User: What chemical problem does this site on the Leptospira dehalogenase-like hydrolase pose for a nanobody?

Expert: It is a largely helical surface that mixes acidic and neutral polar side chains with hydrophobic ones. A binder has to cover the nonpolar parts while replacing the water that the polar groups lose. All structures and binding effects here are computed estimates and would need confirming by experiment.

User: Here are the sequences, each numbered sequentially rather than by an antibody scheme.

Target: MSGVLFAFDLMDTLIKDPFHSALYKMLPNESREKFIQGRERNAFIEFEKGQIEEDEFLERFYLPEYRNGGLPDPKKIKDFMFSKIRLIPETVEIVKLLKANGNKIVLASNYSVWYKELQKFTEMQEVFSQFDQLYFSCELGVRKPAEEYFQWIQTDYPGMRYVLIDDNATNVEAAGYIGWDTFQFDPKKPSQLGEFFRDQFPNYL

Starting nanobody: QVQLQESGGGLVQAGGSLRLSCAASGNIDDLGIMGWYRQAPGKEREFVAAISDDGRTRYADSVKGRFTISRDNAKNTVYLQMNSLKPEDTAVYYCASLANGYWGQGTQVTVSS

Modelled complex:
């Protein structure tokens, strides 16, 4: 296999991350710092790697000292996150153009089994259908920026030129270190993605 | 530079077993995920099995339950235990370090009916 494989991140690359924007609107300013401080980060990482089930993740959502401290019920947070989907149109359009031109494209996402909640939306079904394969960290057992994450993609598509489009600087740096081309996507300047393709991949759209 | 050398191929009757080895030599720093691929005459090279440094494994559906990949990091060697072999397993088997782009020269496996 020769050619180029384009790997796209999901959150803040293809869709707006509902967690931060929606949740911050739900909480008074005074409660937002407490919410951030009270979250159990290890549980979140374990859930993204598929190491714990949803009920354990929800139970461990907050550090023990923040449970029953007036922070929102994690089940309600989940419901709010999946109440609507906000696509990033310029990224979605690039993905559709790449597919229409016969390119290999994959989804490369640090995400939990809650990707199945996204699949309930018609617009997400359409977006996911554009990709040759979906690489969720919860299914691989490993997450970006670990090199093993990217190596599993290379295992399925050996000998290609790999390009990562991702908003996270640490993921971009890790992919670049192992020889991938990269573009750090800025969701506030989405037109820059089209400029990147025009400049670096003029015959691929 | 890294060299990968496969061994253990041969002729075997259907239902039999073979164990392939892939020894890495040279300037070995980090081999990453190691994999086995195979190519039958007139067909494209296809994925068989892969194993990470930490022992995570993946298998092609056609070999699940019959083939086992394993790894000895102290010897820089990867193994493919092939059981319950079928004529359709006949191919040249290649070892690869895909993160680094290294491929072996291949070893022939022929399964007679």
């Amino acid at each position: 296999m020769s050619g180029v494989l384009f790997a796209f991140d999901l959150m803040d690359t293809l869709i707006k991350d509902p967690f931060h924007s929606a949740l911050y609107k739900m909480l008074p300013n005074e409660s937002r710092e407490k919410f951030i401080q009270g979250r159990e980060r290890n549980a979140f990482i374990e859930f993204e790697k598929g190491q714990i089930e949803e009920d354990e993740f929800l139970e461990r959502f907050y550090l023990p000292e923040y449970r029953n401290g007036g922070l929102p019920d994690p089940k309600k947070i989940k419901d709010f996150m999946f109440s609507k989907i906000r696509l990033i149109p310029e990224t979605v359009e690039i993905v559709k153009l790449l597919k229409a031109n016969g390119n290999k494209i994959v989804l490369a996402s640090n995400y939990s089994v809650w990707y199945k909640e996204l699949q309930k939306f018609t617009e997400m079904q359409e977006v996911f259908s554009q990709f040759d394969q979906l690489y969720f960290s919860c299914e691989l057992g490993v997450r970006k920026p670990a090199e093993e994450y990217f190596q599993w993609i290379q295992t399925d598509y050996p000998g290609m030129r790999y390009v990562l489009i991702d908003d996270n600087a640490t993921n971009v740096e890790a992919a670049g270190y192992i020889g991938w081309d990269t573009f750090q996507f800025d969701p506030k300047k989405p037109s820059q993605l089209g400029e990147f393709f025009r400049d670096q991949f003029p015959n691929y759209l | 530079q890294v060299q990968l050398q496969e061994s253990g191929g041969g002729l075997v009757q259907a239902g039999g077993s073979l164990r392939l080895s892939c020894a890495a030599s040279g300037n070995i720093d980090d081999l990453g995920i190691m994999g086995w691929y195979r190519q039958a005459p007139g067909k494209e090279r296809e994925f068989v099995a892969a194993i990470s440094d930490d022992g995570r494994t993946r298998y092609a559906d056609s070999v699940k339950g019959r083939f086992t990949i394993s790894r000895d990091n102290a010897k820089n060697t990867v193994y493919l235990q092939m059981n319950s072999l079928k004529p359709e397993d006949t191919a040249v088997y290649y070892c690869a370090s895909l993160a680094n782009g290294y491929w072996g020269q291949g070893t022939q496996v022929t399964v007679s009916s």

The first step mutates the binder's arginine 58 to asparagine. What happens?

Expert: The calculation strongly disfavors it. In CDR2, Arg58 lies against the target's Trp152 and forms a salt bridge with its Asp156. Asparagine is shorter and neutral, so it probably can do neither, and the variant has no reliable docked position.

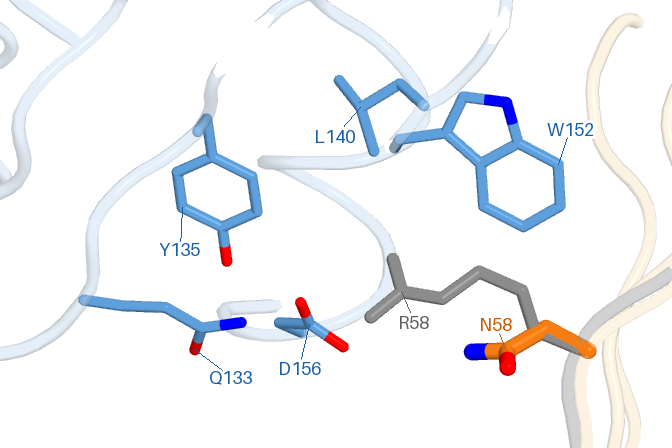
Arginine 58 to asparagine, overlaid on the earlier pose near Trp152 and Asp156, with the old side chain gray, the new one orange and target residues blue. Each close-up shows one of several predicted models, with close polar atoms joined by dashes; the text goes by what most predictions agree on, which may be fewer bonds.

User: Back on the starting design, what about aspartate 30 to asparagine with arginine 58 to lysine?

Expert: The pair ranks higher and becomes the current lead. Lys58 keeps both of arginine's interactions, while Asn30 in CDR1 removes a negative charge beside the target's Glu147. That relief may outweigh a lost hydrogen bond from the binder's Ser52 to the target's Glu148, though neither mutation is tested alone.

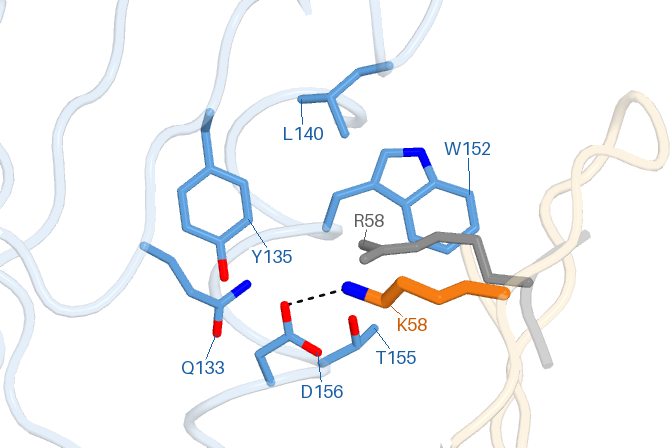
Arginine 58 to lysine, with the target's Trp152, Thr155 and Asp156.

User: And leucine 98 to phenylalanine, in CDR3?

Expert: It is predicted to boost binding and is carried forward. Leu98 rests on the target's Thr155, whereas the broader ring also covers Gln151 and Gln154, plausibly burying more of the helix. The binder's Lys58 gains a hydrogen bond to Thr155 too.

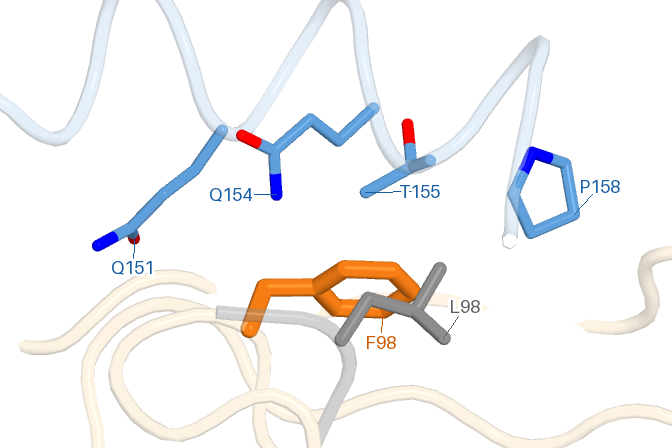
Leucine 98 to phenylalanine, with the target's Gln151, Gln154 and Thr155.

User: What about isoleucine 33 to valine with alanine 99 to proline?

Expert: The predicted effect is positive, and both join the lead. Val33 in CDR1 touches less than isoleucine but keeps its backbone hydrogen bond to the target's Gln151 and its contact with Trp152. Ala99 only grazes Gln151, while Pro99 nestles against Gln151 and Ile178 and makes a backbone hydrogen bond to Gln154. The binder's Ser52 regains its bond to Glu148, and its Arg56 meets the target's Val142. Proline may steady CDR3, but the credit belongs to the pair.

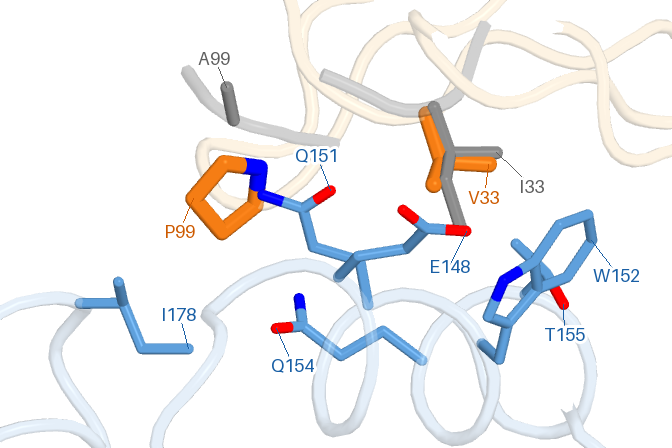
Isoleucine 33 to valine and alanine 99 to proline, with the target's Gln151, Trp152, Gln154 and Ile178.

User: How does asparagine 30 to isoleucine fare with phenylalanine 98 to tryptophan?

Expert: It ranks far lower, so the lead stays. Ile30 remains peripheral. Trp98 hydrogen-bonds to the target's Tyr162 and the Gln154 backbone, but leaves Gln151 and Thr155, and the binder's Lys58 loses its bond to Thr155. The larger ring may shift the interface, although Ile30 could also contribute.

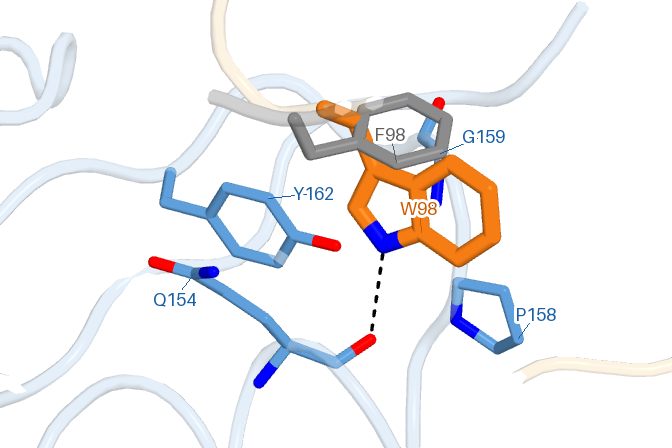
Phenylalanine 98 to tryptophan, with the old binder overlaid on the new pose near the target's Gln154, Pro158 and Tyr162.

User: And arginine 56 to tyrosine?

Expert: This is a poorer predicted binder and is dropped. Arg56 in CDR2 touches the target's Val142 and forms a salt bridge with Glu148, whereas tyrosine merely brushes Trp152. The binder's Ser52 also loses its bond to Glu148, so that carboxylate probably lacks the partners it needs.

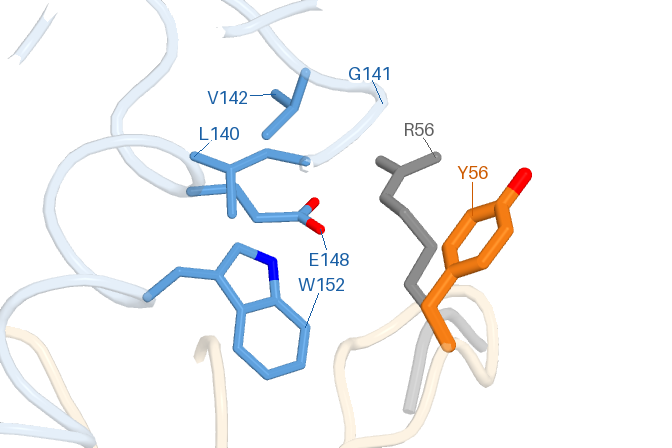
Arginine 56 to tyrosine, with the target's Val142, Glu148 and Trp152.

User: Suppose arginine 56 to tyrosine comes with proline 99 to arginine?

Expert: Predicted binding falls steeply against the lead. The bridge to Glu148 goes again. Arg99 forms a new one with the target's Glu147 but gives up proline's contacts with Gln151, Gln154 and Ile178, apparently a poor exchange.

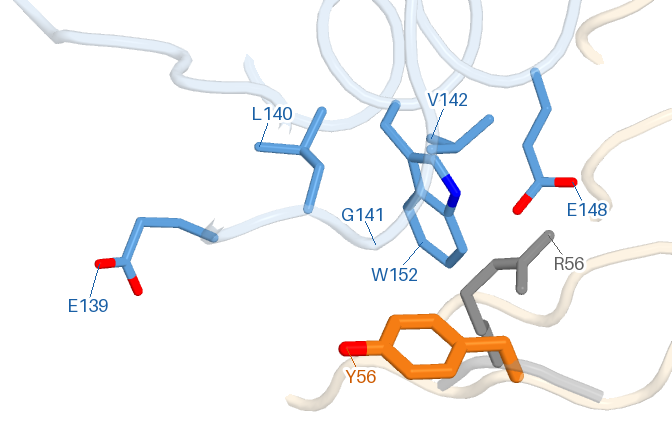
Arginine 56 to tyrosine in the double mutant, with the target's Val142, Glu148 and Trp152.

User: What about lysine 58 to arginine with phenylalanine 98 to leucine?

Expert: This reversion is heavily disfavored by the calculation. Arg58 keeps all of lysine's contacts. Leu98 gains a backbone hydrogen bond to the target's Gln154 but covers only Thr155, and the binder's Pro99 loses its hold on Gln154 and Ile178. Losing the ring is the likelier cause, given the earlier single mutation at 98.

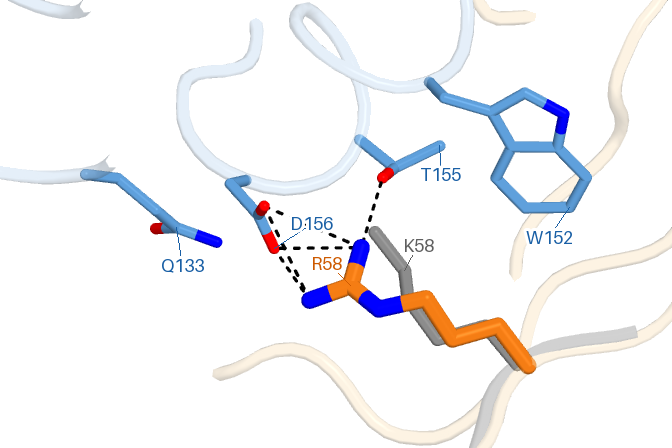
Lysine 58 to arginine, with the target's Trp152, Thr155 and Asp156.

User: And asparagine 30 to leucine with arginine 56 to lysine?

Expert: The predicted effect is strongly negative, with no dependable model of the complex. Lysine keeps the charge but may not reproduce arginine's reach to the target's Glu148 and Val142. Leu30 puts a greasy group near the target's Glu147. Either could be responsible.

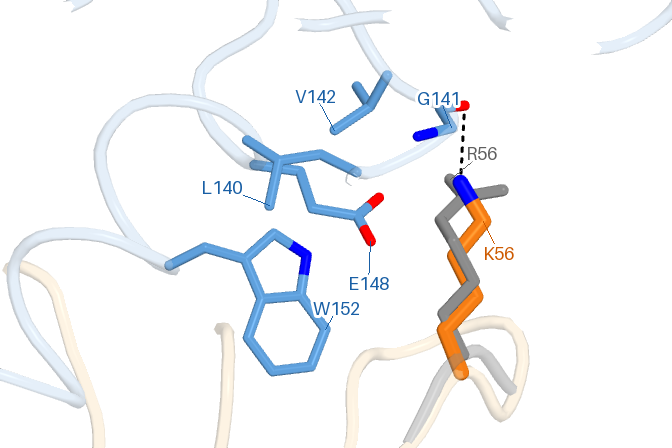
Arginine 56 to lysine, with the target's Val142 and Glu148.

User: What does lysine 58 to glutamate do?

Expert: It is predicted to diminish binding sharply, and the binder's placement becomes uncertain. A negative charge replaces the salt-bridge partner of the target's Asp156 and would be expected to repel it.

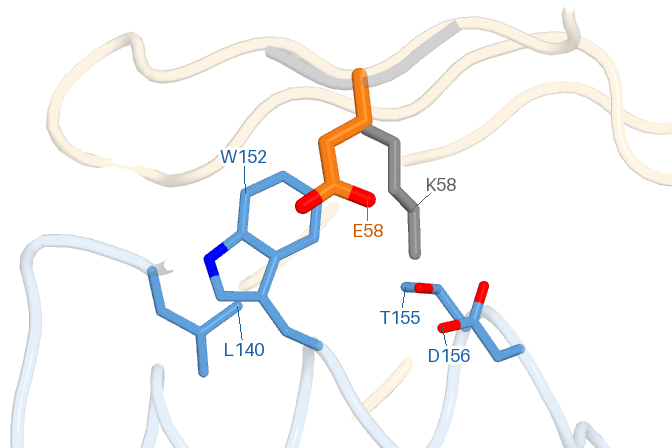
Lysine 58 to glutamate, overlaid on the earlier pose near the target's Trp152 and Asp156.

User: And lysine 58 to glutamine?

Expert: It also ranks far below the lead and docks unreliably. Glutamine can hydrogen-bond and brings no repulsion, but cannot form a salt bridge with the target's Asp156. Together with asparagine and glutamate, it suggests that this position needs a long, positive side chain.

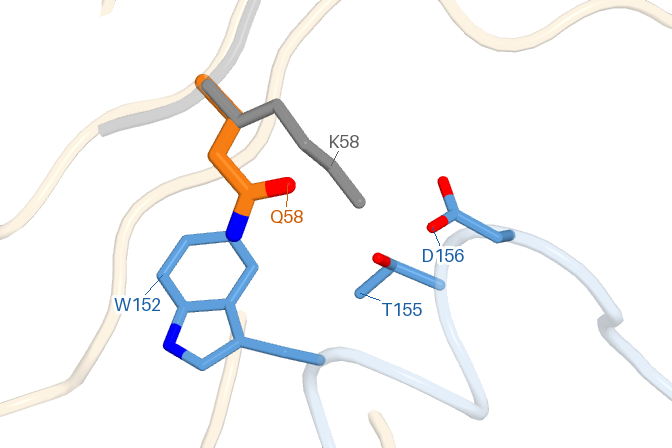
Lysine 58 to glutamine, overlaid on the earlier pose near the target's Trp152, Thr155 and Asp156.

User: How about threonine 57 to methionine with proline 99 to leucine?

Expert: The calculation disfavors the pair, leaving the lead unchanged. Either residue at 57 in CDR2 only skims the target's Trp152. Leu99 loses proline's close fit with Gln151, Gln154 and Ile178, and the binder's Phe98 slips off the target's Pro158. Proline's shape may matter more than hydrophobicity alone.

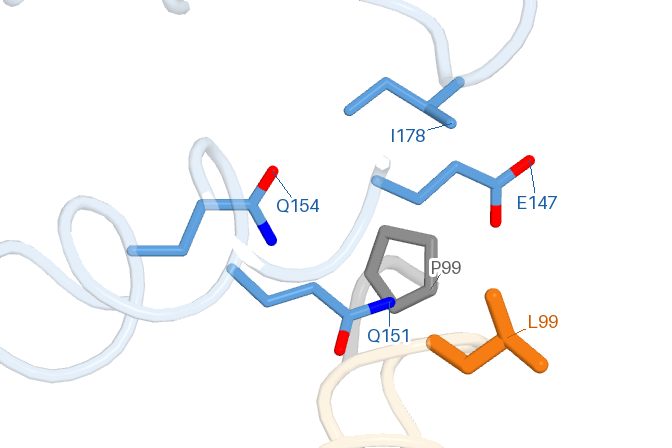
Proline 99 to leucine, with the target's Gln151, Gln154 and Ile178.

User: And aspartate 53 to threonine with glycine 101 to asparagine?

Expert: This is a better predicted binder and becomes the current lead. Position 53 in CDR2 has no lasting target contact before or after, and Asn101 in CDR3 gains only a faint touch on the target's Pro158 and Gly159. The contacts do not explain the gain, though shedding a negative charge near an acidic surface might help.

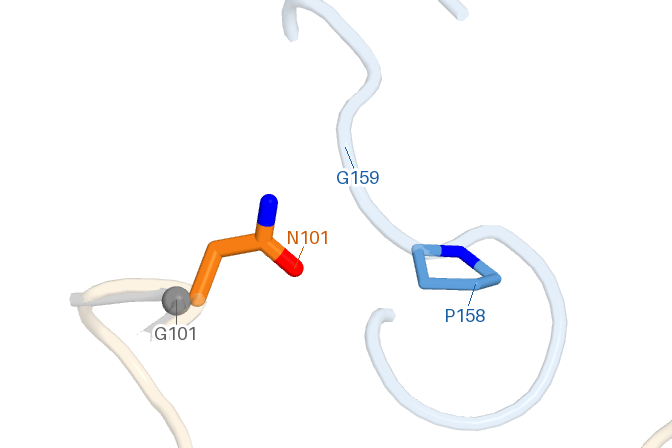
Glycine 101 to asparagine, with the target's Pro158 and Gly159.

User: What about alanine 50 to leucine with arginine 56 to asparagine?

Expert: The pair ranks much lower, with no trustworthy binding geometry. Ala50 in CDR2 sits against the target's Trp152, where leucine may be too bulky. Asn56 cannot keep arginine's bridge to Glu148 and may fall short of the target's Gly141 backbone, to which arginine now hydrogen-bonds. The two effects cannot be separated.

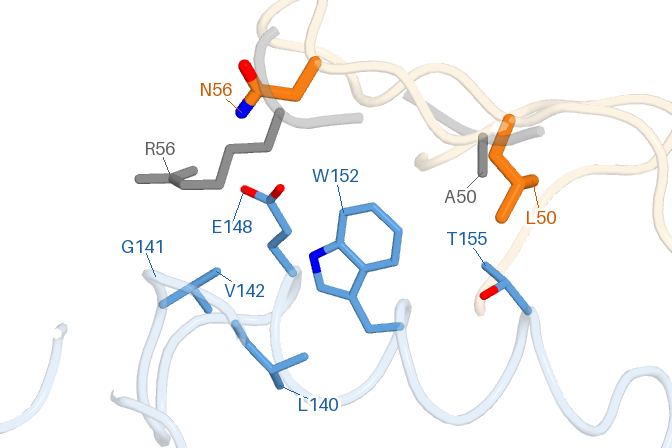
Arginine 56 to asparagine and alanine 50 to leucine, with the target's Gly141, Glu148 and Trp152.

User: And valine 33 to glutamine with phenylalanine 98 to serine?

Expert: Predicted binding drops greatly, and no convincing complex emerges. Val33 and Phe98 both cover the target's Gln151 and Thr155. Two polar replacements probably strip away that nonpolar cover, though their shares are unknown.

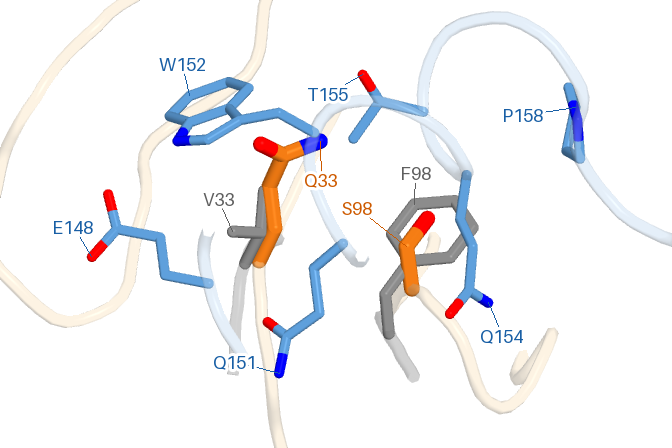
Valine 33 to glutamine and phenylalanine 98 to serine, overlaid on the earlier pose near the target's Gln151, Trp152 and Thr155.

User: Which design is best overall?

Expert: The lead carrying Asn30, Val33, Thr53, Lys58, Phe98, Pro99 and Asn101. It is a far better predicted binder than the start, and its interface is modelled with confidence.

Final nanobody: QVQLQESGGGLVQAGGSLRLSCAASGNIDNLGVMGWYRQAPGKEREFVAAISTDGRTKYADSVKGRFTISRDNAKNTVYLQMNSLKPEDTAVYYCASFPNNYWGQGTQVTVSS

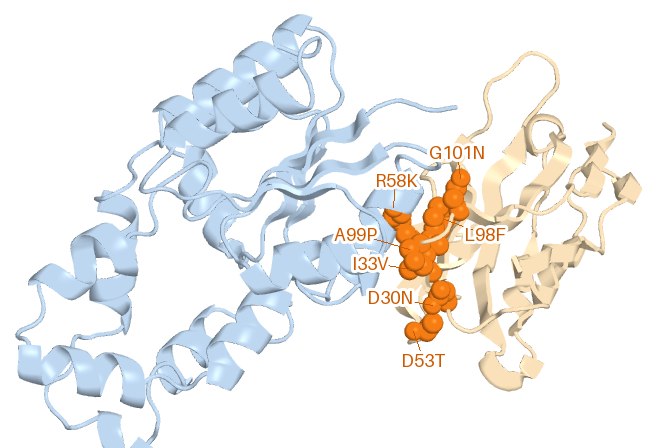
The whole final complex, with the target pale blue, the binder pale orange and side chains that differ from the start as orange spheres.

User: What does this target want from a binder?

Expert: The predictions favor two positive anchors in CDR2: arginine at 56 for the target's Glu148, supported by the binder's Ser52, and lysine or arginine at 58 for the target's Asp156 and Trp152. They favor phenylalanine at 98 across the target's Gln151, Gln154, Thr155 and Pro158. With evidence only from paired mutations, they also favor proline at 99 against Gln151 and Ile178, and compact nonpolar residues at 33 and 50 against Trp152. The binder's framework Tyr37 and Trp103, never varied, flank Pro158.

Avoid neutral or acidic residues at the anchors. More tentatively, avoid acidic residues at 30 and 53, greasy ones at 30, added bulk at 50, and rings larger than phenylalanine at 98.